Engineer: How does a small binder hold a helical surface where greasy side chains lie right beside a cluster of positive charges? That is the problem at this site on a HEAT repeat domain-containing protein from Ruminococcus.

The target is MFFLKSSFDNIRHENDNYNREVLIATTSRIFGENISRRQLKKRARLWYAADHLINVNLLDKLSRSPYVEVRESVAENVHTSTETLETLLQDEYFQVRETAILNQNSPLSKIYDMLNDNHEDVRRAAELRLQSEKLTNSNL

The starting minibinder is SIFYEIAMEHIDDIVEDFKDLGVSEEIVEEQADKLREKVEKANPVDLEEIAVQLGEFLMEKDDAVKEGVSKEEIYEMFLEVVRSILSL

In silico complex, binder last:
Amino acid sequence: MFFLKSSFDNIRHENDNYNREVLIATTSRIFGENISRRQLKKRARLWYAADHLINVNLLDKLSRSPYVEVRESVAENVHTSTETLETLLQDEYFQVRETAILNQNSPLSKIYDMLNDNHEDVRRAAELRLQSEKLTNSNL
Amino acid sequence: SIFYEIAMEHIDDIVEDFKDLGVSEEIVEEQADKLREKVEKANPVDLEEIAVQLGEFLMEKDDAVKEGVSKEEIYEMFLEVVRSILSL
Repeated sequence: MFFLKSSFDNIRHENDNYNREVLIATTSRIFGENISRRQLKKRARLWYAADHLINVNLLDKLSRSPYVEVRESVAENVHTSTETLETLLQDEYFQVRETAILNQNSPLSKIYDMLNDNHEDVRRAAELRLQSEKLTNSNL
Repeated sequence: SIFYEIAMEHIDDIVEDFKDLGVSEEIVEEQADKLREKVEKANPVDLEEIAVQLGEFLMEKDDAVKEGVSKEEIYEMFLEVVRSILSL
């Protein structure tokens, strides 16, 4: 279960990379992965990079990362293209799909399809997103 | 730029990783110095590209080591990344 985005939205700047390392290590133990300390640092740096990228092509590249925290950061990033988000809406991890639904660049036509997702949190996110769009349009 | 720092940290890790693999420190540092010079001169867009390419190489290198790929083939993978970055 990966809820990394919500746990660290307000991480203090000085400790940000260490906290990312701790989250990766904790999550890896839950899934039985053995990650060396040097690999934790490299993975945390890539995750940190994904949070700050503005380059659309690099965000698209990282949307295919084997690391769920990187893909979730791409799904959250405001610069991520609609085309990239269409891929992330089909991600195997429900946390990535949920995050992509809440990204304003995700296409509404695909959000309608997500009302039938197999995960209840994803269906709820789709309902909230579509309800938000109705409220925005009614203010016109 | 955070990407300047990220790129420099990736270069340092690459040098250390090749040292651990037993690749000649001289040939690795020669390439690393070319990369550092590129990073010093790069605009912000290229810095994002360099930081990401080096980070992905570090992950691909770790996978290649686990799969038993030779240090010589891993060094050839690195040279392709260096060529790509220097062409930016």

Analyst: The binder's helix 1 lays hydrophobic residues against target Tyr48, Ala49, His52 and Leu53, and acids against target Arg38, Lys42 and Arg45. Helix 3 covers a group of target leucines and reaches Tyr67. All structures and outcomes here are computed, and none has been confirmed by experiment.

Engineer: What does I2L do?

Analyst: It is predicted to weaken binding. Binder Ile2, in helix 1, rests against target Tyr48 and His52, whereas leucine reaches only Tyr48. Binder Ile6 also loses target Ala49, and binder Glu48 its hydrogen bond to target Ile54. The two side chains are equal in size, so branching probably matters.

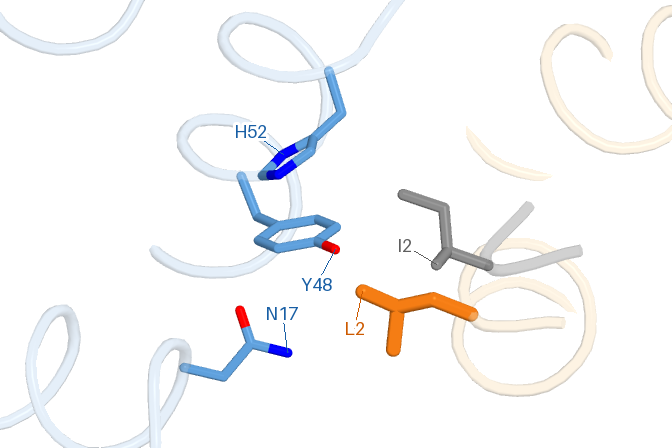
I2L beside target Tyr48 and His52, with the old side chain gray, the new one orange and target residues blue. These views use one predicted model apiece and draw its polar contacts as dashes; the description keeps to bonds found in a majority of the models.

Engineer: And D62S?

Analyst: Predicted binding is essentially unchanged. In helix 3, the binder trades a salt bridge with target Lys42 for a hydrogen bond to target Gln39, perhaps an even exchange. Asp62 stays.

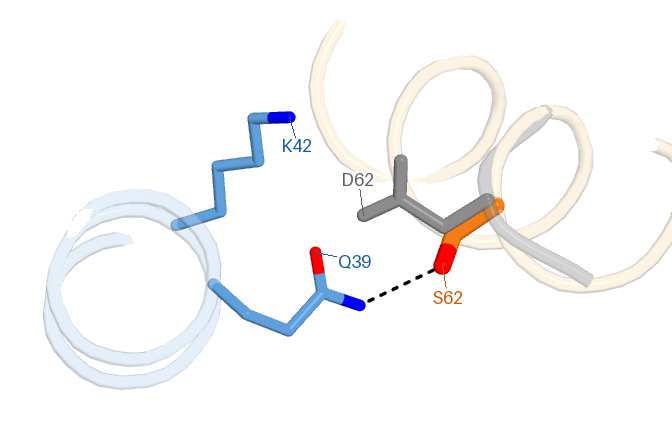
D62S with target Gln39 and Lys42.

Engineer: How does E49G+Q53H fare?

Analyst: It comes out behind in the prediction. Binder Glu49, in helix 3, leans on target Leu58, which glycine hardly reaches, while neither residue at binder position 53 makes a lasting contact. Lost packing or a floppier helix could be responsible, but the substitutions aren't separated.

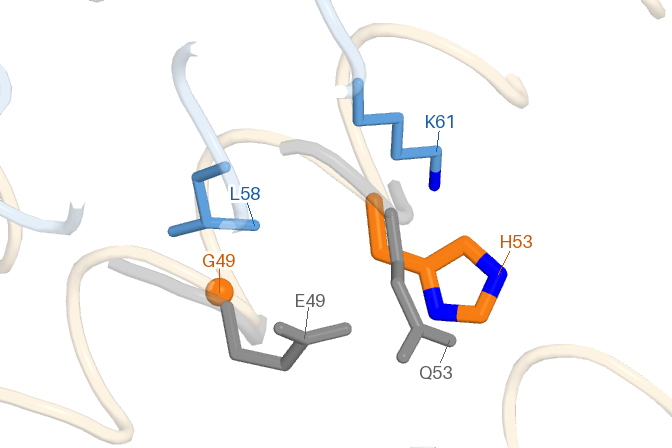
E49G+Q53H with target Leu58 and Lys61.

Engineer: What about F3S?

Analyst: This is predicted to impair binding severely. Binder Phe3 spreads its ring over target Ala49, His52 and Leu53, and with serine no reliable placement emerges. A small polar group cannot cover that patch, which suggests the ring anchors helix 1.

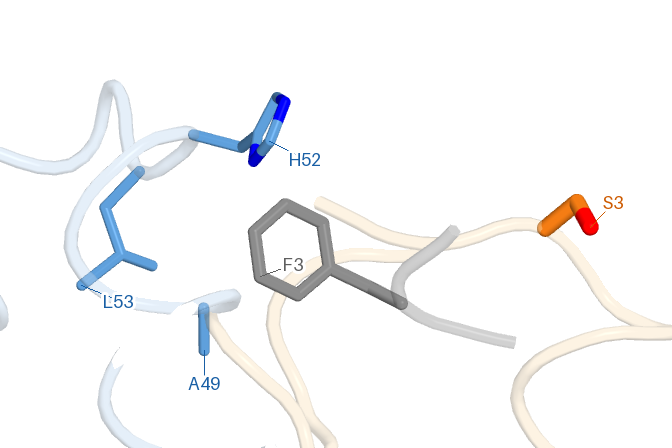
F3S, overlaid on the earlier design's pose, with target Ala49, His52 and Leu53.

Engineer: What happens with L58G?

Analyst: It is predicted to improve binding and becomes the running best. The binder's Leu58, in helix 3, presses on target Lys42; glycine only grazes it, and binder Asp13 gains contact with target Arg38. Removing bulk may let the binder settle against these basic residues, though the contacts don't establish that.

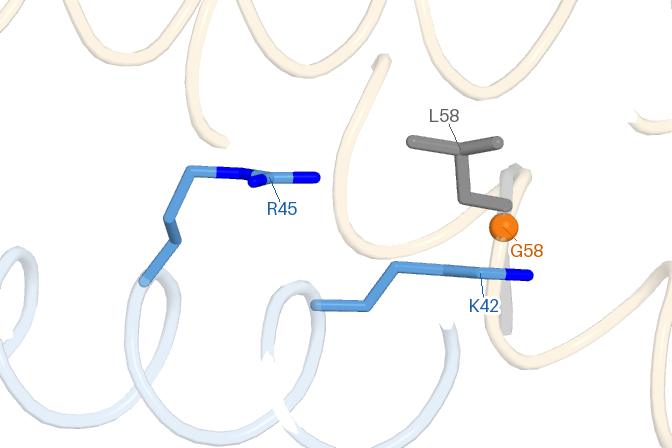
L58G with target Lys42 and Arg45.

Engineer: On that background, E16D+E48F?

Analyst: The pair comes out far behind in the prediction, with no dependable bound arrangement. Binder Glu16, in helix 1, had touched target Arg38. Binder Glu48, in helix 3, had lain against target Leu53 and hydrogen-bonded to the loop backbone at Ile54 and Asn55. Phenylalanine's ring cannot make those bonds, a plausible cause, although the shorter aspartate may contribute.

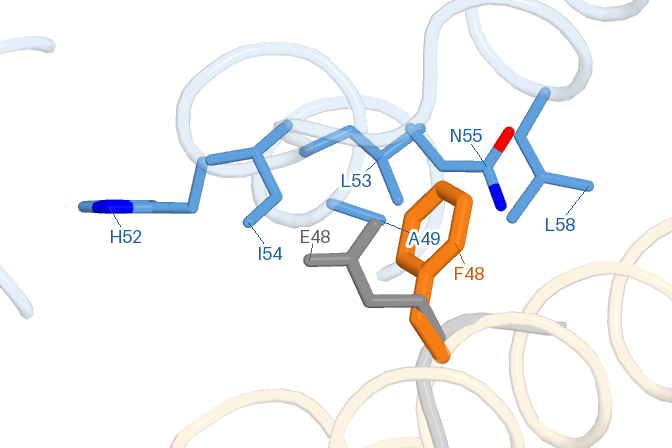
E48F, overlaid on the earlier design's pose, near target Leu53, Ile54 and Asn55.

Engineer: And E5D+M59L?

Analyst: This variant is predicted to strengthen binding, and both substitutions enter the running best. Binder Met59, in helix 3, was touching only target Tyr67, while leucine nestles among Lys42, Arg43, Leu46 and Tyr67. Binder Gly58 gains a backbone hydrogen bond to target Lys42, though binder Asp13 loses target Arg38. Position 5, in helix 1, has no consistent contact either way, so the leucine's fit is the likelier explanation, without being isolated.

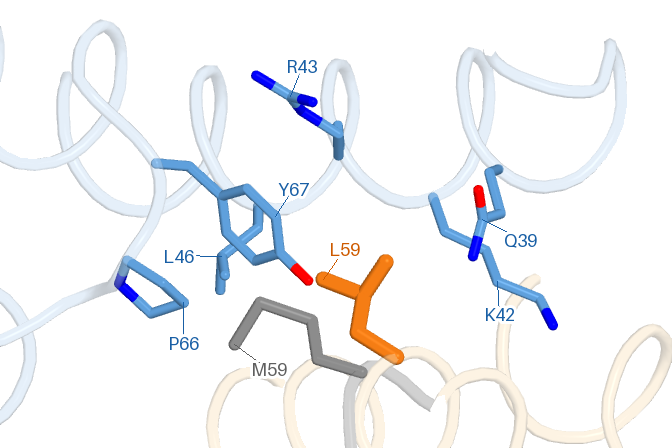
M59L with target Lys42, Arg43, Leu46 and Tyr67.

Engineer: What does E49N do?

Analyst: The prediction stays level, and Glu49 is kept. Asparagine rests on target Leu58 as glutamate does, so this binder position apparently needs no charge.

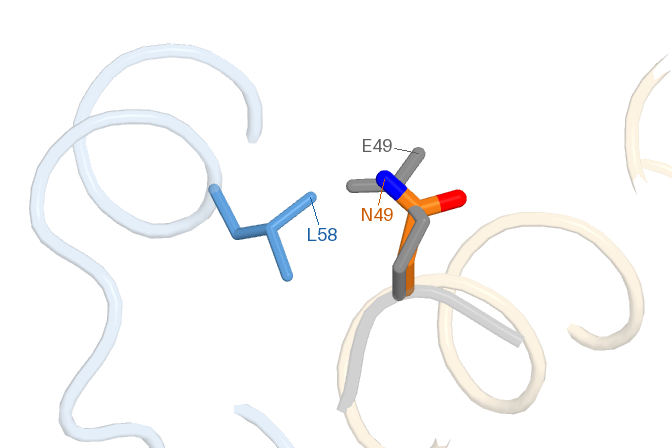
E49N with target Leu58.

Engineer: How about H10W+G58L?

Analyst: Predicted binding holds about steady, and neither is adopted. In helix 1, tryptophan keeps binder His10's packing against target Arg45 but drops its hydrogen bond. The restored binder Leu58 lies against target Lys42 in place of glycine's backbone bond. The effects might cancel, or glycine may matter less beside binder Leu59.

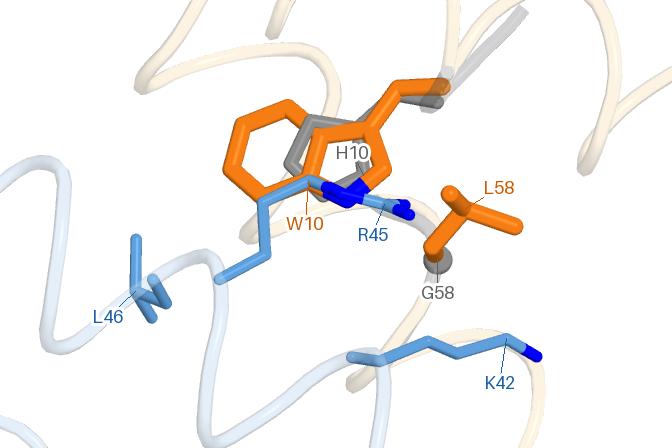
H10W+G58L with target Lys42, Arg45 and Leu46.

Engineer: And E16W+E49V?

Analyst: There is no appreciable change in predicted binding, so the running best stands. Binder position 16 only skims target Arg38 with either side chain. Valine at 49 brushes target Asn55 and Leu58, a lighter contact than glutamate's, and binder Gly58 loses its bond to target Lys42. Both substituted positions seem peripheral.

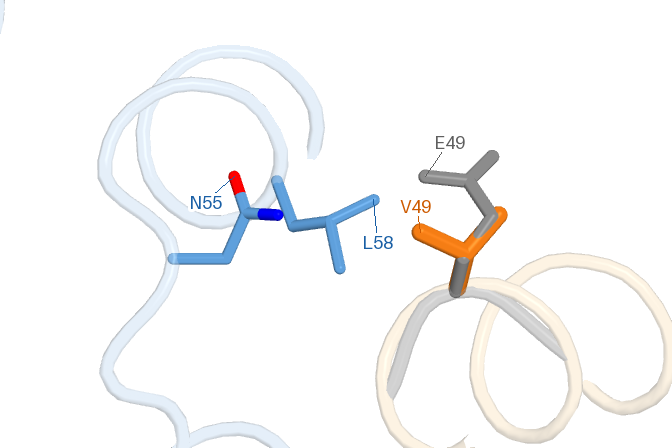
E49V with target Asn55 and Leu58.

Engineer: What comes of I2Q+I6A?

Analyst: Together they are predicted to impair binding. Glutamine at binder position 2 keeps target Tyr48 but loses His52, as leucine did. Binder Ile6 had covered target Arg45, Tyr48 and Ala49; alanine merely grazes Arg45. Binder Asp13 and Glu16 gain contact with target Arg38, and binder Glu56 with target Leu46, but that apparently doesn't repay the thinner hydrophobic cover.

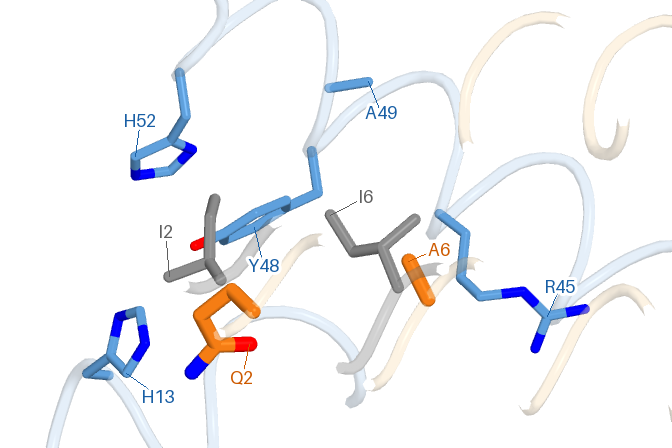
I2Q+I6A with target Arg45, Tyr48, Ala49 and His52.

Engineer: And F3Y+L59Y?

Analyst: That variant falls far behind in the prediction, leaving the binder's position uncertain. Tyrosine adds a hydroxyl where binder Phe3 met target Ala49, His52 and Leu53, and a large ring where binder Leu59 fitted between target Leu46 and Tyr67. Crowding at either spot could explain it.

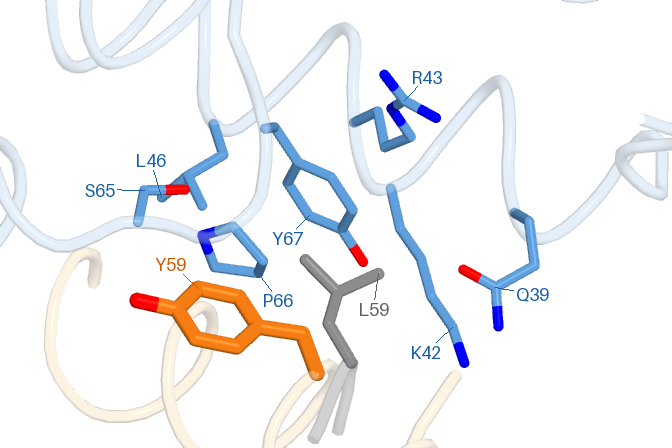
L59Y with target Lys42, Arg43, Leu46 and Tyr67.

Engineer: What about I6T+D17E?

Analyst: It roughly ties in the prediction and isn't carried forward. Threonine at binder position 6 retains only target Arg45. Further along helix 1, glutamate preserves Asp17's salt bridges to target Arg38 and Lys42 and adds packing on Arg38. Binder Glu9 stops packing against target Arg45, and binder Glu56 against target Leu62. The longer acid may offset these losses, or they may simply be cheap.

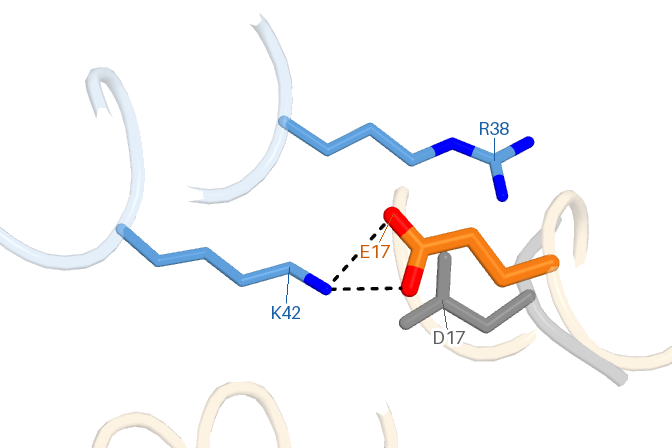
D17E with target Arg38 and Lys42.

Engineer: How does E9R+V52E do?

Analyst: It is predicted to weaken binding drastically, and no convincing complex forms. Binder Glu9 had paired with target Arg45, which arginine would repel. Binder Val52, in helix 3, had sat among target Leu53, Leu58 and Leu62, a costly place to bury a charge. Either could be enough.

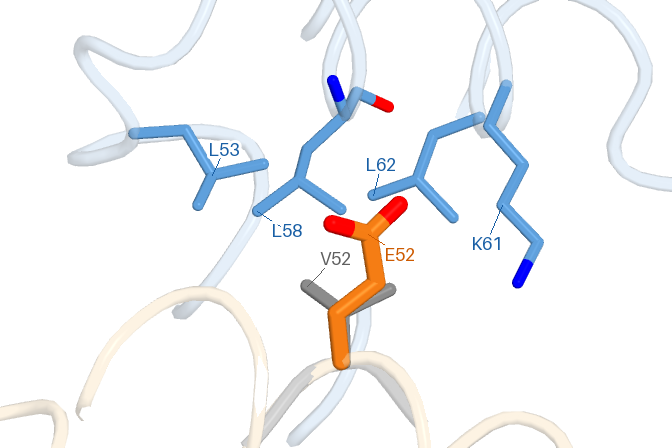
V52E, overlaid on the earlier design's pose, with target Leu53, Leu58 and Leu62.

Engineer: And D17L+E56P?

Analyst: These are predicted to impair binding greatly, with no trustworthy placement. Leucine cannot keep binder Asp17's salt bridges to target Arg38 and Lys42. Proline removes the acid of binder Glu56, which paired with target Lys61 and touched Leu62, and may also kink helix 3. The blame can't be apportioned.

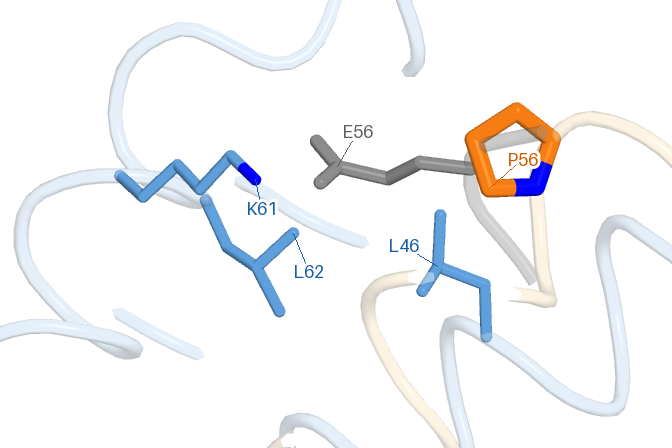
E56P, overlaid on the earlier design's pose, with target Leu46, Lys61 and Leu62.

Engineer: What does V45A+L59V do?

Analyst: It comes out far behind in the prediction. Binder Val45, in helix 3, only brushed target Asn55, and alanine has no stable contact. Valine at binder position 59 touches target Pro66 and Tyr67 but misses Lys42, Arg43 and Leu46. Binder Gly58's backbone bond goes too, as does Ile6's contact with target Arg45, while binder Asp13 regains target Arg38. Valine's shorter reach is the likelier cause, though it isn't isolated.

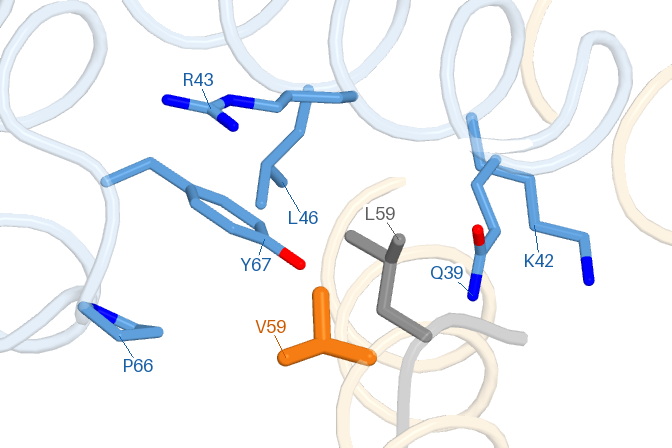
L59V with target Lys42, Arg43, Leu46, Pro66 and Tyr67.

Engineer: Which design is best overall?

Analyst: The one carrying E5D+L58G+M59L, which comes out far ahead of the start in the prediction, with a confidently modelled interface.

Its sequence is SIFYDIAMEHIDDIVEDFKDLGVSEEIVEEQADKLREKVEKANPVDLEEIAVQLGEFGLEKDDAVKEGVSKEEIYEMFLEVVRSILSL

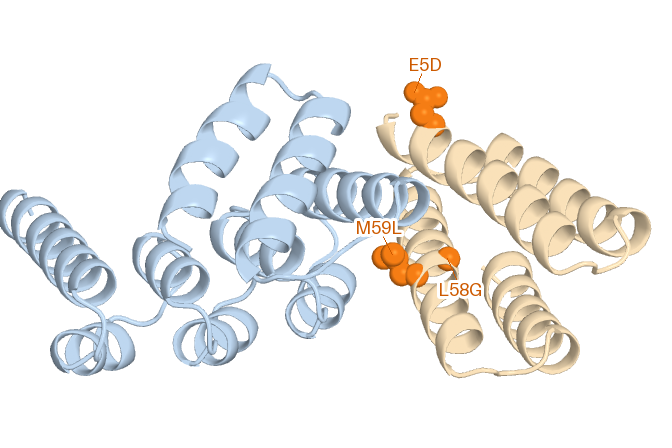
The final complex, with the target pale blue, the binder pale orange and side chains that differ from the start as orange spheres.

Engineer: So what does this target want from a binder?

Analyst: The predictions favor snug hydrophobic side chains: binder Ile2 and Phe3 over the patch around target His52, Val52 among the target leucines, and Leu59 between target Leu46 and Tyr67. They also favor keeping acids at binder positions 9, 17 and 56 opposite the target's basic residues, and Glu48 against its loop backbone. The evidence for those acids and for positions 52 and 59 comes from paired substitutions. Glycine suits binder position 58, perhaps depending on its neighbors, while 16, 49 and 62 accept some variation. The things to avoid are a small polar residue at 3 and, less certainly, glycine at 49, tyrosine or valine at 59, a charge among the leucines, a positive residue facing target Arg45 and proline within helix 3.